# Fitting a minibinder to phage tail assembly chaperone G

The chemical problem at this site is that greasy and polar groups sit side by side. The target, phage tail assembly chaperone G from Lactobacillales, presents helices in which valine, leucine and aromatic rings are mixed with threonine, serine and asparagine. A binder has to cover the hydrophobic surface without leaving buried polar groups short of hydrogen-bond partners.

Target sequence: MAISISFKVDGKMNTFKKDDIYFSDNIRAVKHTIVQSKFYNSDDPTPEKYEEMQDDFCEMIADIFNNEFSADQFKRGLSLSSHKKAEEIFTLALGGKVKKDEKEKK

Starting minibinder, 76 residues: SEETIERLREIYPDTLNLSEEELEEYGDSPPAFYLVINLMYQRAEGNFGAKREIARAAERAGNVRELKEIFEELLQ

Predicted complex (target, then binder):
């Protein structure tokens, strides 16, 4: 299952592609889910710990794309309005399905 | 809190209200466990209390079936 993601690198939109999601990508996504759960279960959720959790999300995405870009490039280049695509990739890596525009059915 | 419980009640139908057929397929599946947790976090959006309850439940549960049981008890 081919995936792609687009974000700005040095002020220009770039598109990165991957031919499929592999088992190693699934393992990486599971690790991030555990990181999320540790943050939300924390007795002391600071902004720094929130940033660490989100840094791990960006590292996961970069790892899934074979580090063709760094986590920092991704973090700096992805707009908040485009973050949904990254979450879809995360869902796919966990073995889920991403349905095209479910709102069109209504 | 009441806000947290209300939010979790909104999340439950689309994540954990699984048929017997779905539970047979996914209830003991390790990949499905993390997928469901992820979907629940997405549906909780900015509600930190809901995310905390999801995380606490995920620490107690080992699969989707157990997660469903925990939330059914919590949301009575």
């Amino acid at each position: 299952m081919a995936i792609s993601i687009s974000f700005k690198v040095d002020g220009k939109m770039n598109t990165f592609k991957k031919d499929d999601i592999y088992f190693s990508d699934n393992i990486r996504a599971v690790k991030h889910t555990i990181v999320q759960s540790k943050f939300y279960n924390s007795d002391d959720p600071t902004p720094e710990k929130y940033e660490e959790m989100q840094d791990d999300f960006c590292e996961m995405i970069a790892d899934i794309f074979n580090n063709e870009f760094s986590a920092d490039q991704f973090k700096r280049g992805l707009s908040l309005s485009s973050h949904k695509k990254a979450e879809e990739i995360f869902t796919l890596a966990l073995g889920g399905k991403v349905k095209k525009d479910e709102k069109e059915k209504k | 809190s009441e806000e947290t419980i209300e939010r979790l009640r909104e999340i439950y139908p689309d994540t954990l209200n699984l048929s017997e057929e779905e539970l047979e397929e996914y209830g003991d599946s390790p990949p499905a466990f993390y997928l469901v947790i992820n979907l629940m976090y997405q549906r909780a959006e900015g509600n930190f209390g809901a995310k905390r309850e999801i995380a606490r439940a995920a620490e107690r549960a080992g699969n989707v079936r157990e997660l469903k049981e925990i939330f059914e008890e919590l949301l009575q």

All structures and binding effects here are computed rather than measured, so they may be mistaken. Each mutant is built on the running best, initially the starting design, and compared with it.

## 1. P31D and R52K

Here P31D with R52K keeps predicted binding steady. Binder position 31, in helix 3, only grazes the target as either residue. In helix 4, Lys52 keeps arginine's hydrogen bond to the target's Ser42 backbone but loses the salt bridge to Asp43, which therefore looks dispensable. Neither replacement is carried forward.

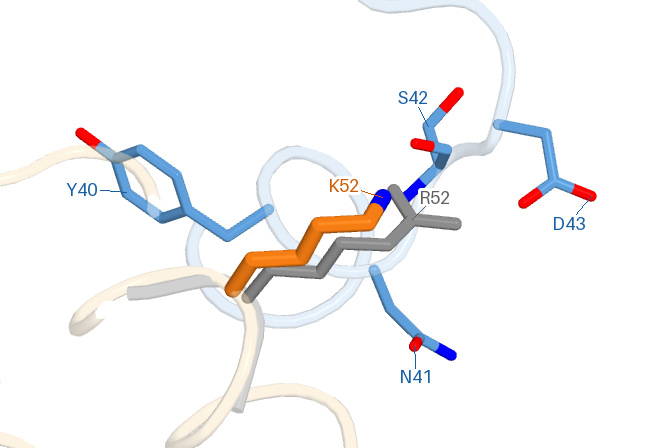
R52K beside target Tyr40, Asn41, Ser42 and Asp43, with the old side chain gray, the new one orange and target residues blue. Each close-up shows one of several predicted models, with close polar atoms joined by dashes; the text follows the consensus of the predictions, so the two can differ.

## 2. R52L and R56N

Where R52L and R56N are made, predicted affinity slips. Leucine cannot supply Arg52's side-chain bonds to target Ser42 and Asp43, while binder Arg56 only brushes target Asn41 to begin with. That suggests position 52 as the cause, but the mutant has no reliable pose to inspect, and it is dropped.

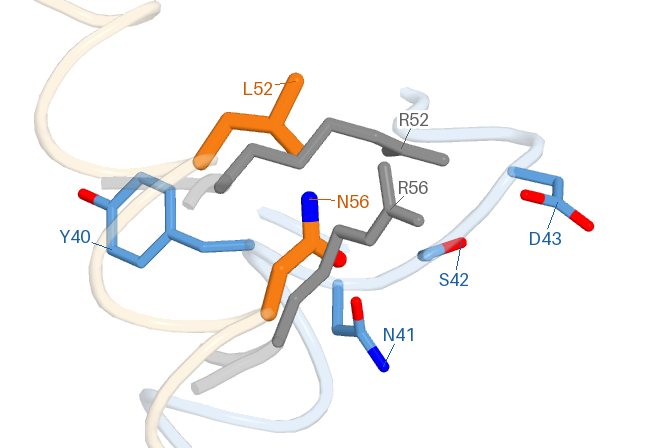
R52L and R56N near target Tyr40, Asn41, Ser42 and Asp43.

## 3. Y41R and K51F

Y41R with K51F is predicted to render the binder far less potent at binding than the running best. Binder Tyr41 lies against target Gln36 and Tyr40 and hydrogen-bonds to Ser37, while binder Lys51 also meets Tyr40. Arginine may bring charge into a sheltered spot, and phenylalanine may crowd it. No dependable pose emerges, and both are discarded.

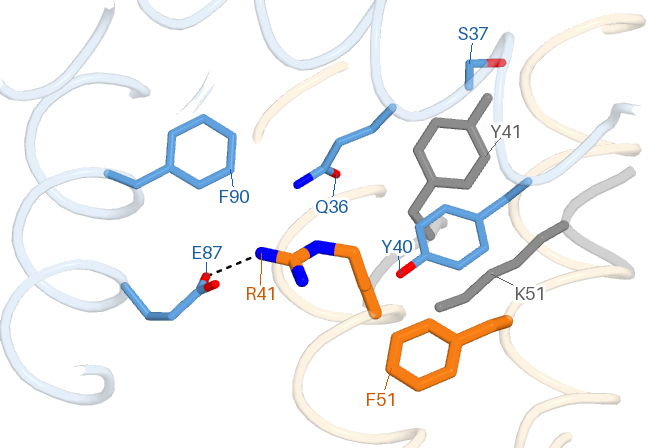
Y41R and K51F among target Gln36, Ser37, Tyr40, Glu87 and Phe90.

## 4. I37V and F48R

The short version for I37V with F48R: much worse predicted binding. In the running best, which stands, Ile37 rests on target Thr33 and Phe48 covers target Tyr40 and Pro45. The mutant's placement is uncertain, but putting a charge against those rings seems costlier than trimming a methyl group.

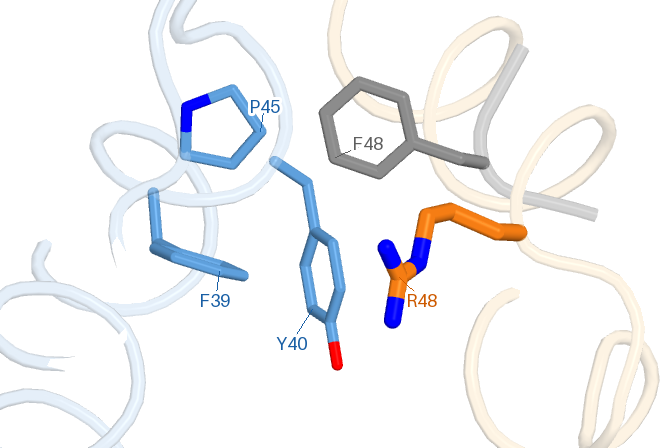
F48R facing target Phe39, Tyr40 and Pro45.

## 5. I37T and R52H

Note on I37T with R52H: computed binding stays put. Binder Thr37 only skims target Thr33, so isoleucine's packing there appears to matter little. His52 exchanges arginine's bonds for a hydrogen bond to the target's Tyr40 backbone and contact with Asn41. The pair is not adopted.

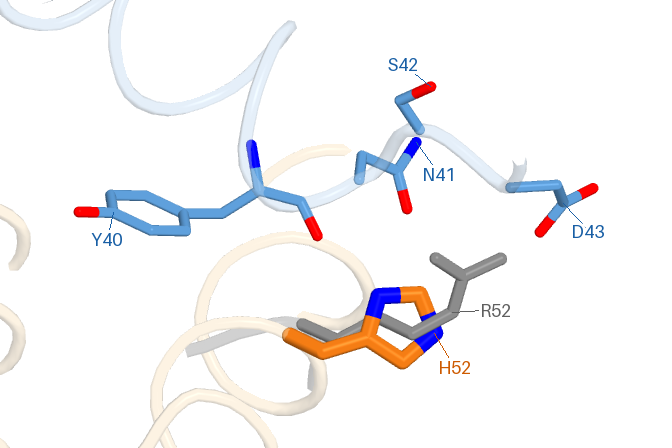
R52H alongside target Tyr40, Asn41, Ser42 and Asp43.

## 6. L35V and Y41L

Here L35V with Y41L lowers predicted binding. Binder Leu35 sits against target Leu94 and Gly96, which the shorter valine may struggle to reach. Leucine at binder position 41 gives up both ring and hydroxyl. Either could be responsible, and the mutant, lacking a trustworthy pose, is set aside.

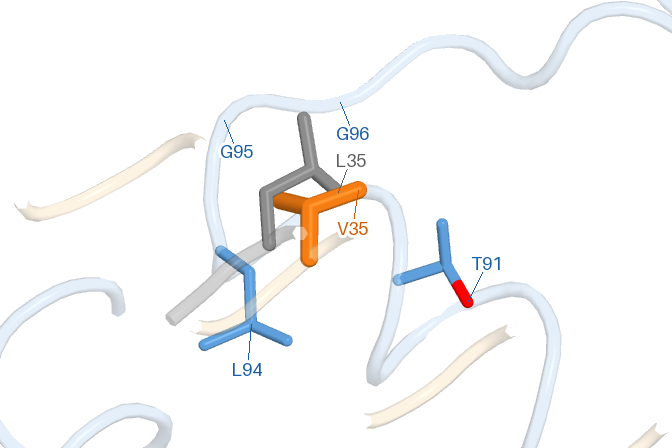
L35V next to target Thr91, Leu94, Gly95 and Gly96.

## 7. L35E and Y41E

Where L35E and Y41E are made, modelled affinity falls sharply. Carboxylates replace the side chains that cover target Leu94 and Tyr40, and no convincing complex forms. The cost of stripping water from those charges could explain a larger loss than with the previous nonpolar pair. Neither is kept.

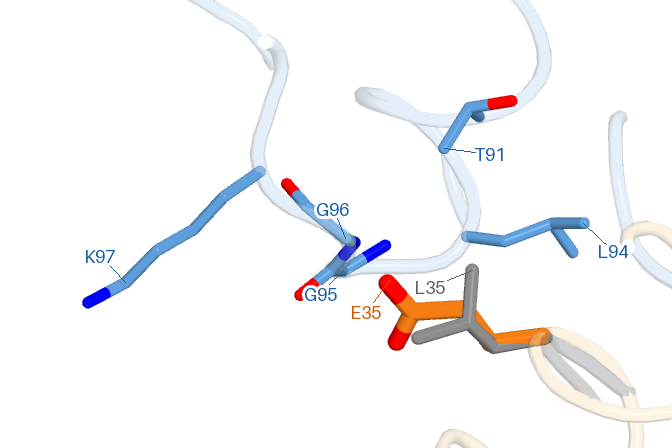
L35E laid onto the earlier design's pose, near target Leu94, Gly95 and Gly96.

## 8. L35F and Q42H

L35F with Q42H is expected to make this a weaker binder than the running best. Phenylalanine may fit poorly where leucine meets target Leu94 and Gly96, and histidine may miss binder Gln42's hydrogen bond to target Thr91. With the pose unresolved, both ideas are guesses, and the mutant is dropped.

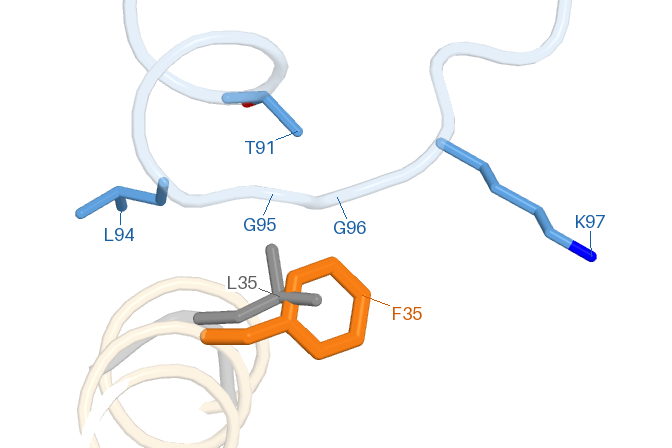
L35F beside target Thr91, Leu94, Gly96 and Lys97.

## 9. L35W and R52Y

The short version for L35W with R52Y: worse binding is predicted. Bulky rings replace the leucine at target Leu94 and the arginine at target Ser42 and Asp43, leaving no clear binding mode. Shape may matter as much as hydrophobicity at binder position 35, though Tyr52 could also be responsible. The running best stands.

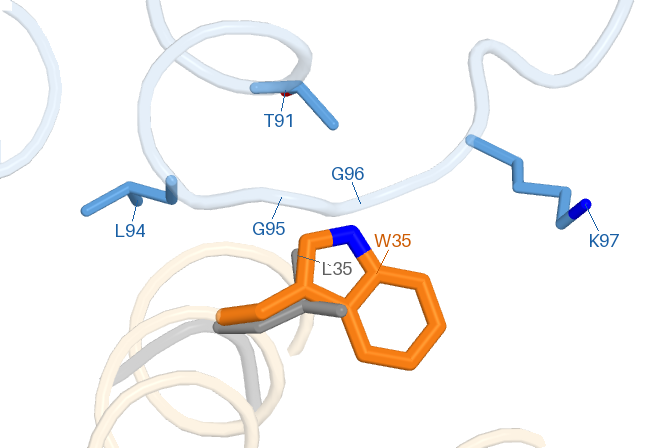
L35W near target Leu94, Gly95, Gly96 and Lys97.

## 10. K51A and E59D

Note on K51A with E59D: predicted binding holds level. Binder Ala51 still touches target Tyr40, without lysine's hydrogen bond, and the shorter Asp59 no longer bonds to target Asn41. Those bonds seem to add little, perhaps because water substitutes readily. Neither replacement is retained.

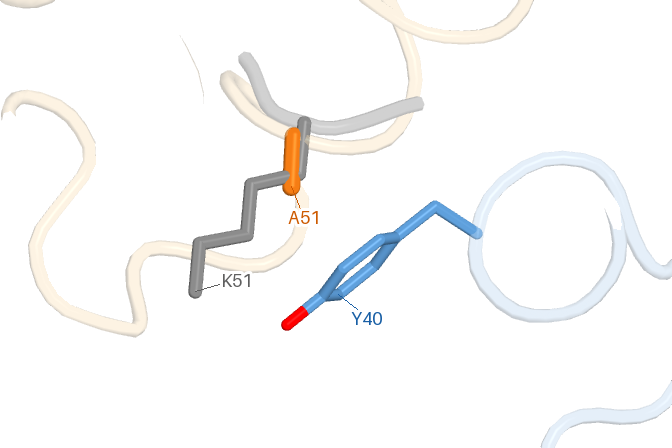
K51A opposite target Tyr40.

## 11. Q42L and K51F

Here Q42L with K51F lowers computed binding greatly, and the pair is discarded. Leucine cannot make glutamine's hydrogen bond to target Thr91, and a rigid ring replaces the flexible lysine beside target Tyr40. Both mutants containing K51F fare very badly and lack a settled pose, which suggests crowding without isolating it.

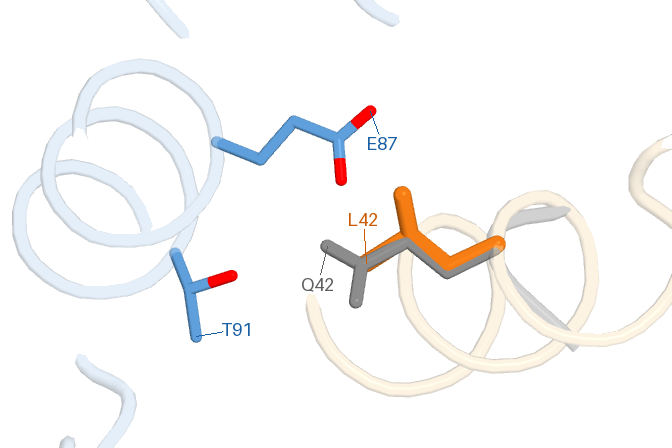
Q42L laid onto the earlier design's pose, with target Glu87 and Thr91.

## 12. R52K and E59P

Where R52K and E59P are made, expected affinity slips. Mutant 1 tolerates R52K, and mutant 10 tolerates losing binder Glu59's bond to target Asn41. The likelier problem is proline disturbing helix 4, since it has no backbone NH, although no firm pose shows this. The starting design remains the running best.

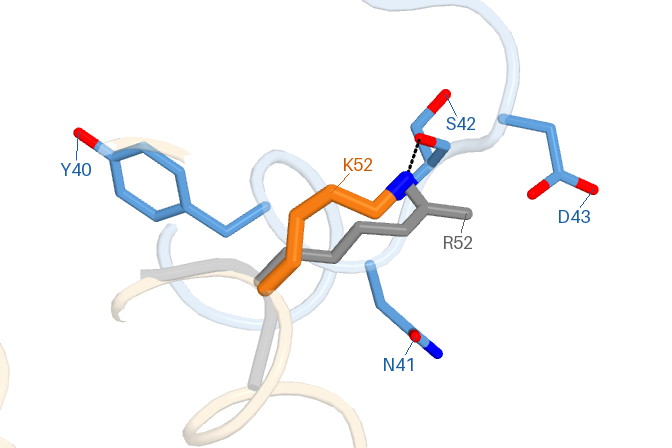
R52K with target Tyr40, Asn41, Ser42 and Asp43.

## 13. V36K and L39Y

V36K with L39Y is predicted to render the binder more potent at binding its target. Neither original helix 3 residue has a lasting target contact. Now Lys36 hydrogen-bonds to the backbone of target Lys106, while Tyr39 bonds to the backbone of target Lys97 and leans on Lys105.

Binder Asn17, Leu18 and Tyr26 also pick up target Lys106, though binder Asn38 leaves target Phe90. Engaging the target's C-terminal tail plausibly explains the gain, and both replacements are carried forward.

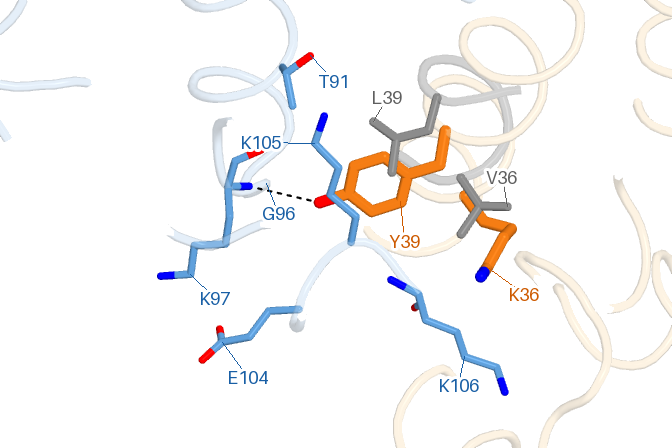
V36K and L39Y with target Thr91, Lys97, Glu104, Lys105 and Lys106.

## 14. Y41F and A55F

The short version for Y41F with A55F: better predicted binding. Binder Phe41 stays on target Tyr40 but gives up Gln36 and Ser37, including the hydroxyl's bond. Binder Phe55 keeps alanine's contact with Ser37 and Tyr40, extends to Gln36, and bonds through its backbone to target Asn41.

The new ring seems to take over surface that position 41 vacates, so the replacements may cooperate. Both join the running best, despite losses that include binder Ile37's contact with target Thr33 and binder Gln42's bond to target Thr91.

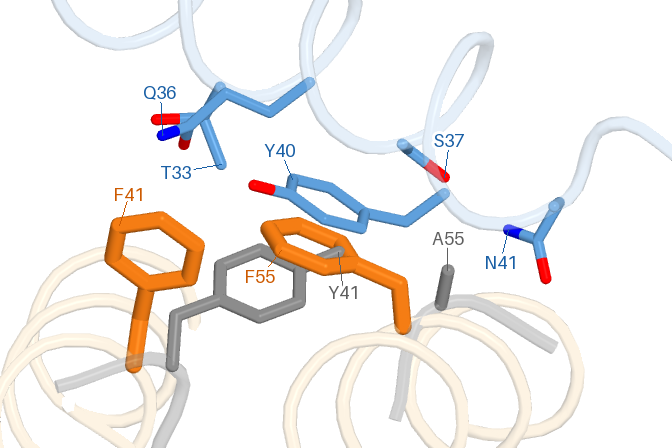
Y41F and A55F against target Thr33, Gln36, Ser37, Tyr40 and Asn41.

## 15. Y39E and K51A

Note on Y39E with K51A: modelled binding goes down a long way. Binder Glu39 loses tyrosine's hold on target Thr91 and the Lys97 backbone, whereas Ala51 still meets target Tyr40. Since K51A is tolerated in mutant 10, albeit in another background, losing Tyr39 is the probable cause. Neither is kept.

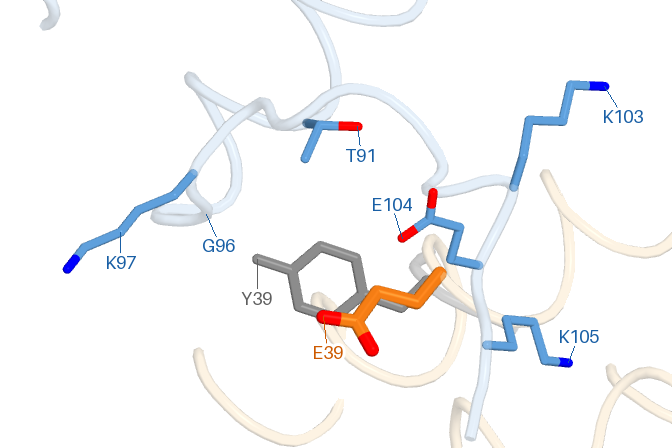
Y39E near target Thr91, Gly96, Lys97 and Glu104.

## 16. L35K and R52A

Here L35K with R52A cuts predicted binding severely. Lysine brings a charge to where leucine covers target Leu94, Gly95 and Gly96. Alanine cannot make arginine's bonds to the backbone of target Tyr40 and Ser42. Separate parts of the interface probably suffer together, and the mutant, which cannot be placed reliably, is dropped.

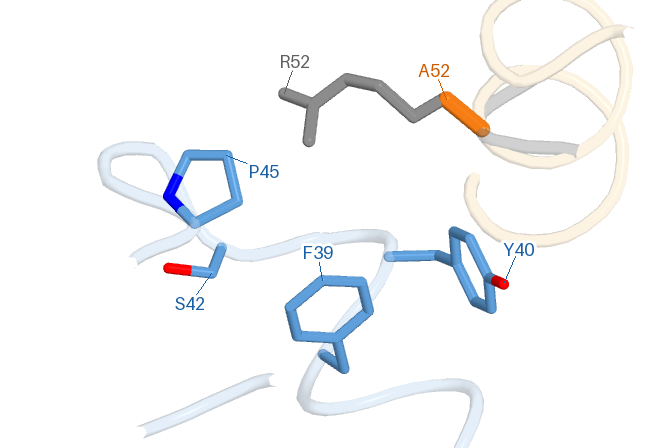
R52A laid onto the earlier design's pose, beside target Phe39, Tyr40, Ser42 and Pro45.

## 17. D14E and R56K

Where D14E and R56K are made, predicted affinity climbs. In binder helix 1, Asp14 grazes target Lys103 and Lys106, and Glu14 grazes only the latter. Binder position 56 goes from brushing target Asn41 to hydrogen-bonding with it through its own backbone. Arginine has the same backbone, so the contacts do not fully explain the gain. Both replacements enter the running best.

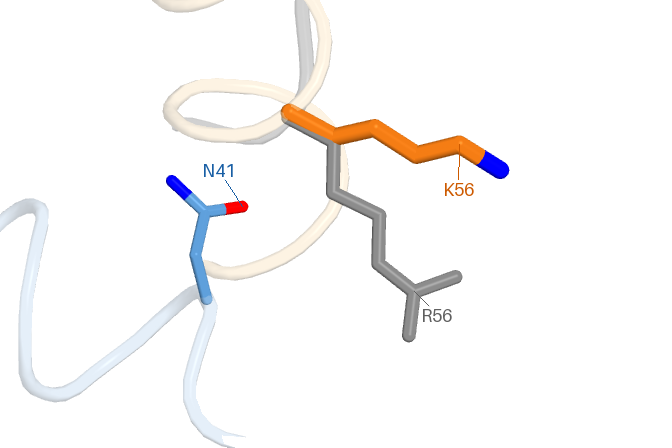
R56K next to target Asn41.

## 18. Y39W and R43V

Y39W with R43V is predicted to leave binding far weaker than in the running best. Binder Tyr39 contacts target Thr91 and Glu104 and bonds to the Lys97 backbone, while Trp39 maintains none of this. Binder position 43 has no persistent target contact either way. Tyrosine's size and hydroxyl therefore look important, though R43V could affect the binder's own helix. The pair is rejected.

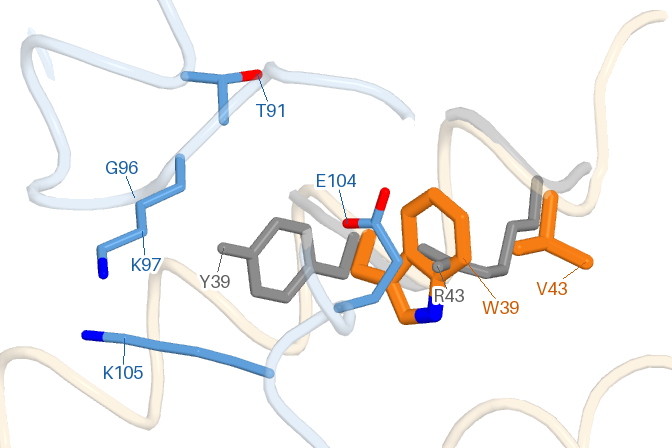
Y39W and R43V with target Thr91, Gly96, Lys97, Glu104 and Lys105.

## The overall best and what this target wants

Mutant 17 is the overall best, with far better predicted binding than the start. It carries D14E, V36K, L39Y, Y41F, A55F and R56K.

Final sequence: SEETIERLREIYPETLNLSEEELEEYGDSPPAFYLKINYMFQRAEGNFGAKREIFKAAERAGNVRELKEIFEELLQ

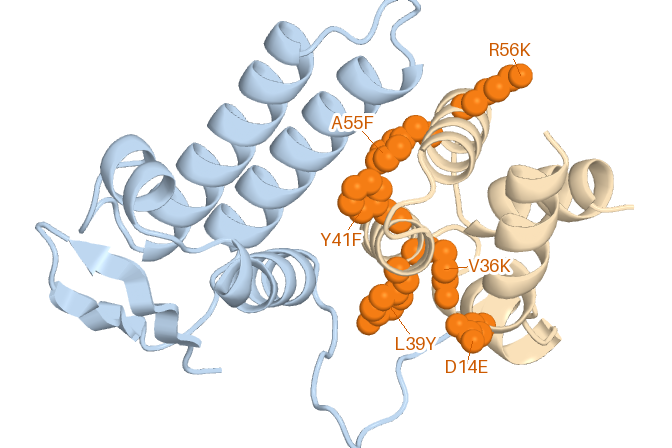
The whole final complex, with the target pale blue, the binder pale orange and side chains that differ from the start as orange spheres.

Because the replacements come in pairs, preferences at single positions are inferences. Around target Tyr40, the predictions favor aromatic cover from binder Phe41, Phe48 and Phe55. They also favor a hydrogen-bond donor at binder position 52 that fits the nearby target backbone: arginine, with lysine or histidine apparently tolerated in the starting design.

Across target Thr91 to Gly96, they favor binder Leu35, accompanied by the unvaried Asn38, while binder Tyr34, also unvaried, covers target Val30 and Thr33. For the target's tail, they favor binder Lys36 and Tyr39, whose side chains reach its backbone.

The predictions disfavor mutants with charge at binder positions 35, 41 or 48, a smaller or bulkier residue at 35, glutamate or tryptophan at 39, phenylalanine at 51, or proline at 59. The salt bridge to target Asp43 and the hydrogen bonds from binder positions 42, 51 and 59 appear expendable. Overall, they favor well-fitted nonpolar packing, bordered by hydrogen bonds to the target's backbone.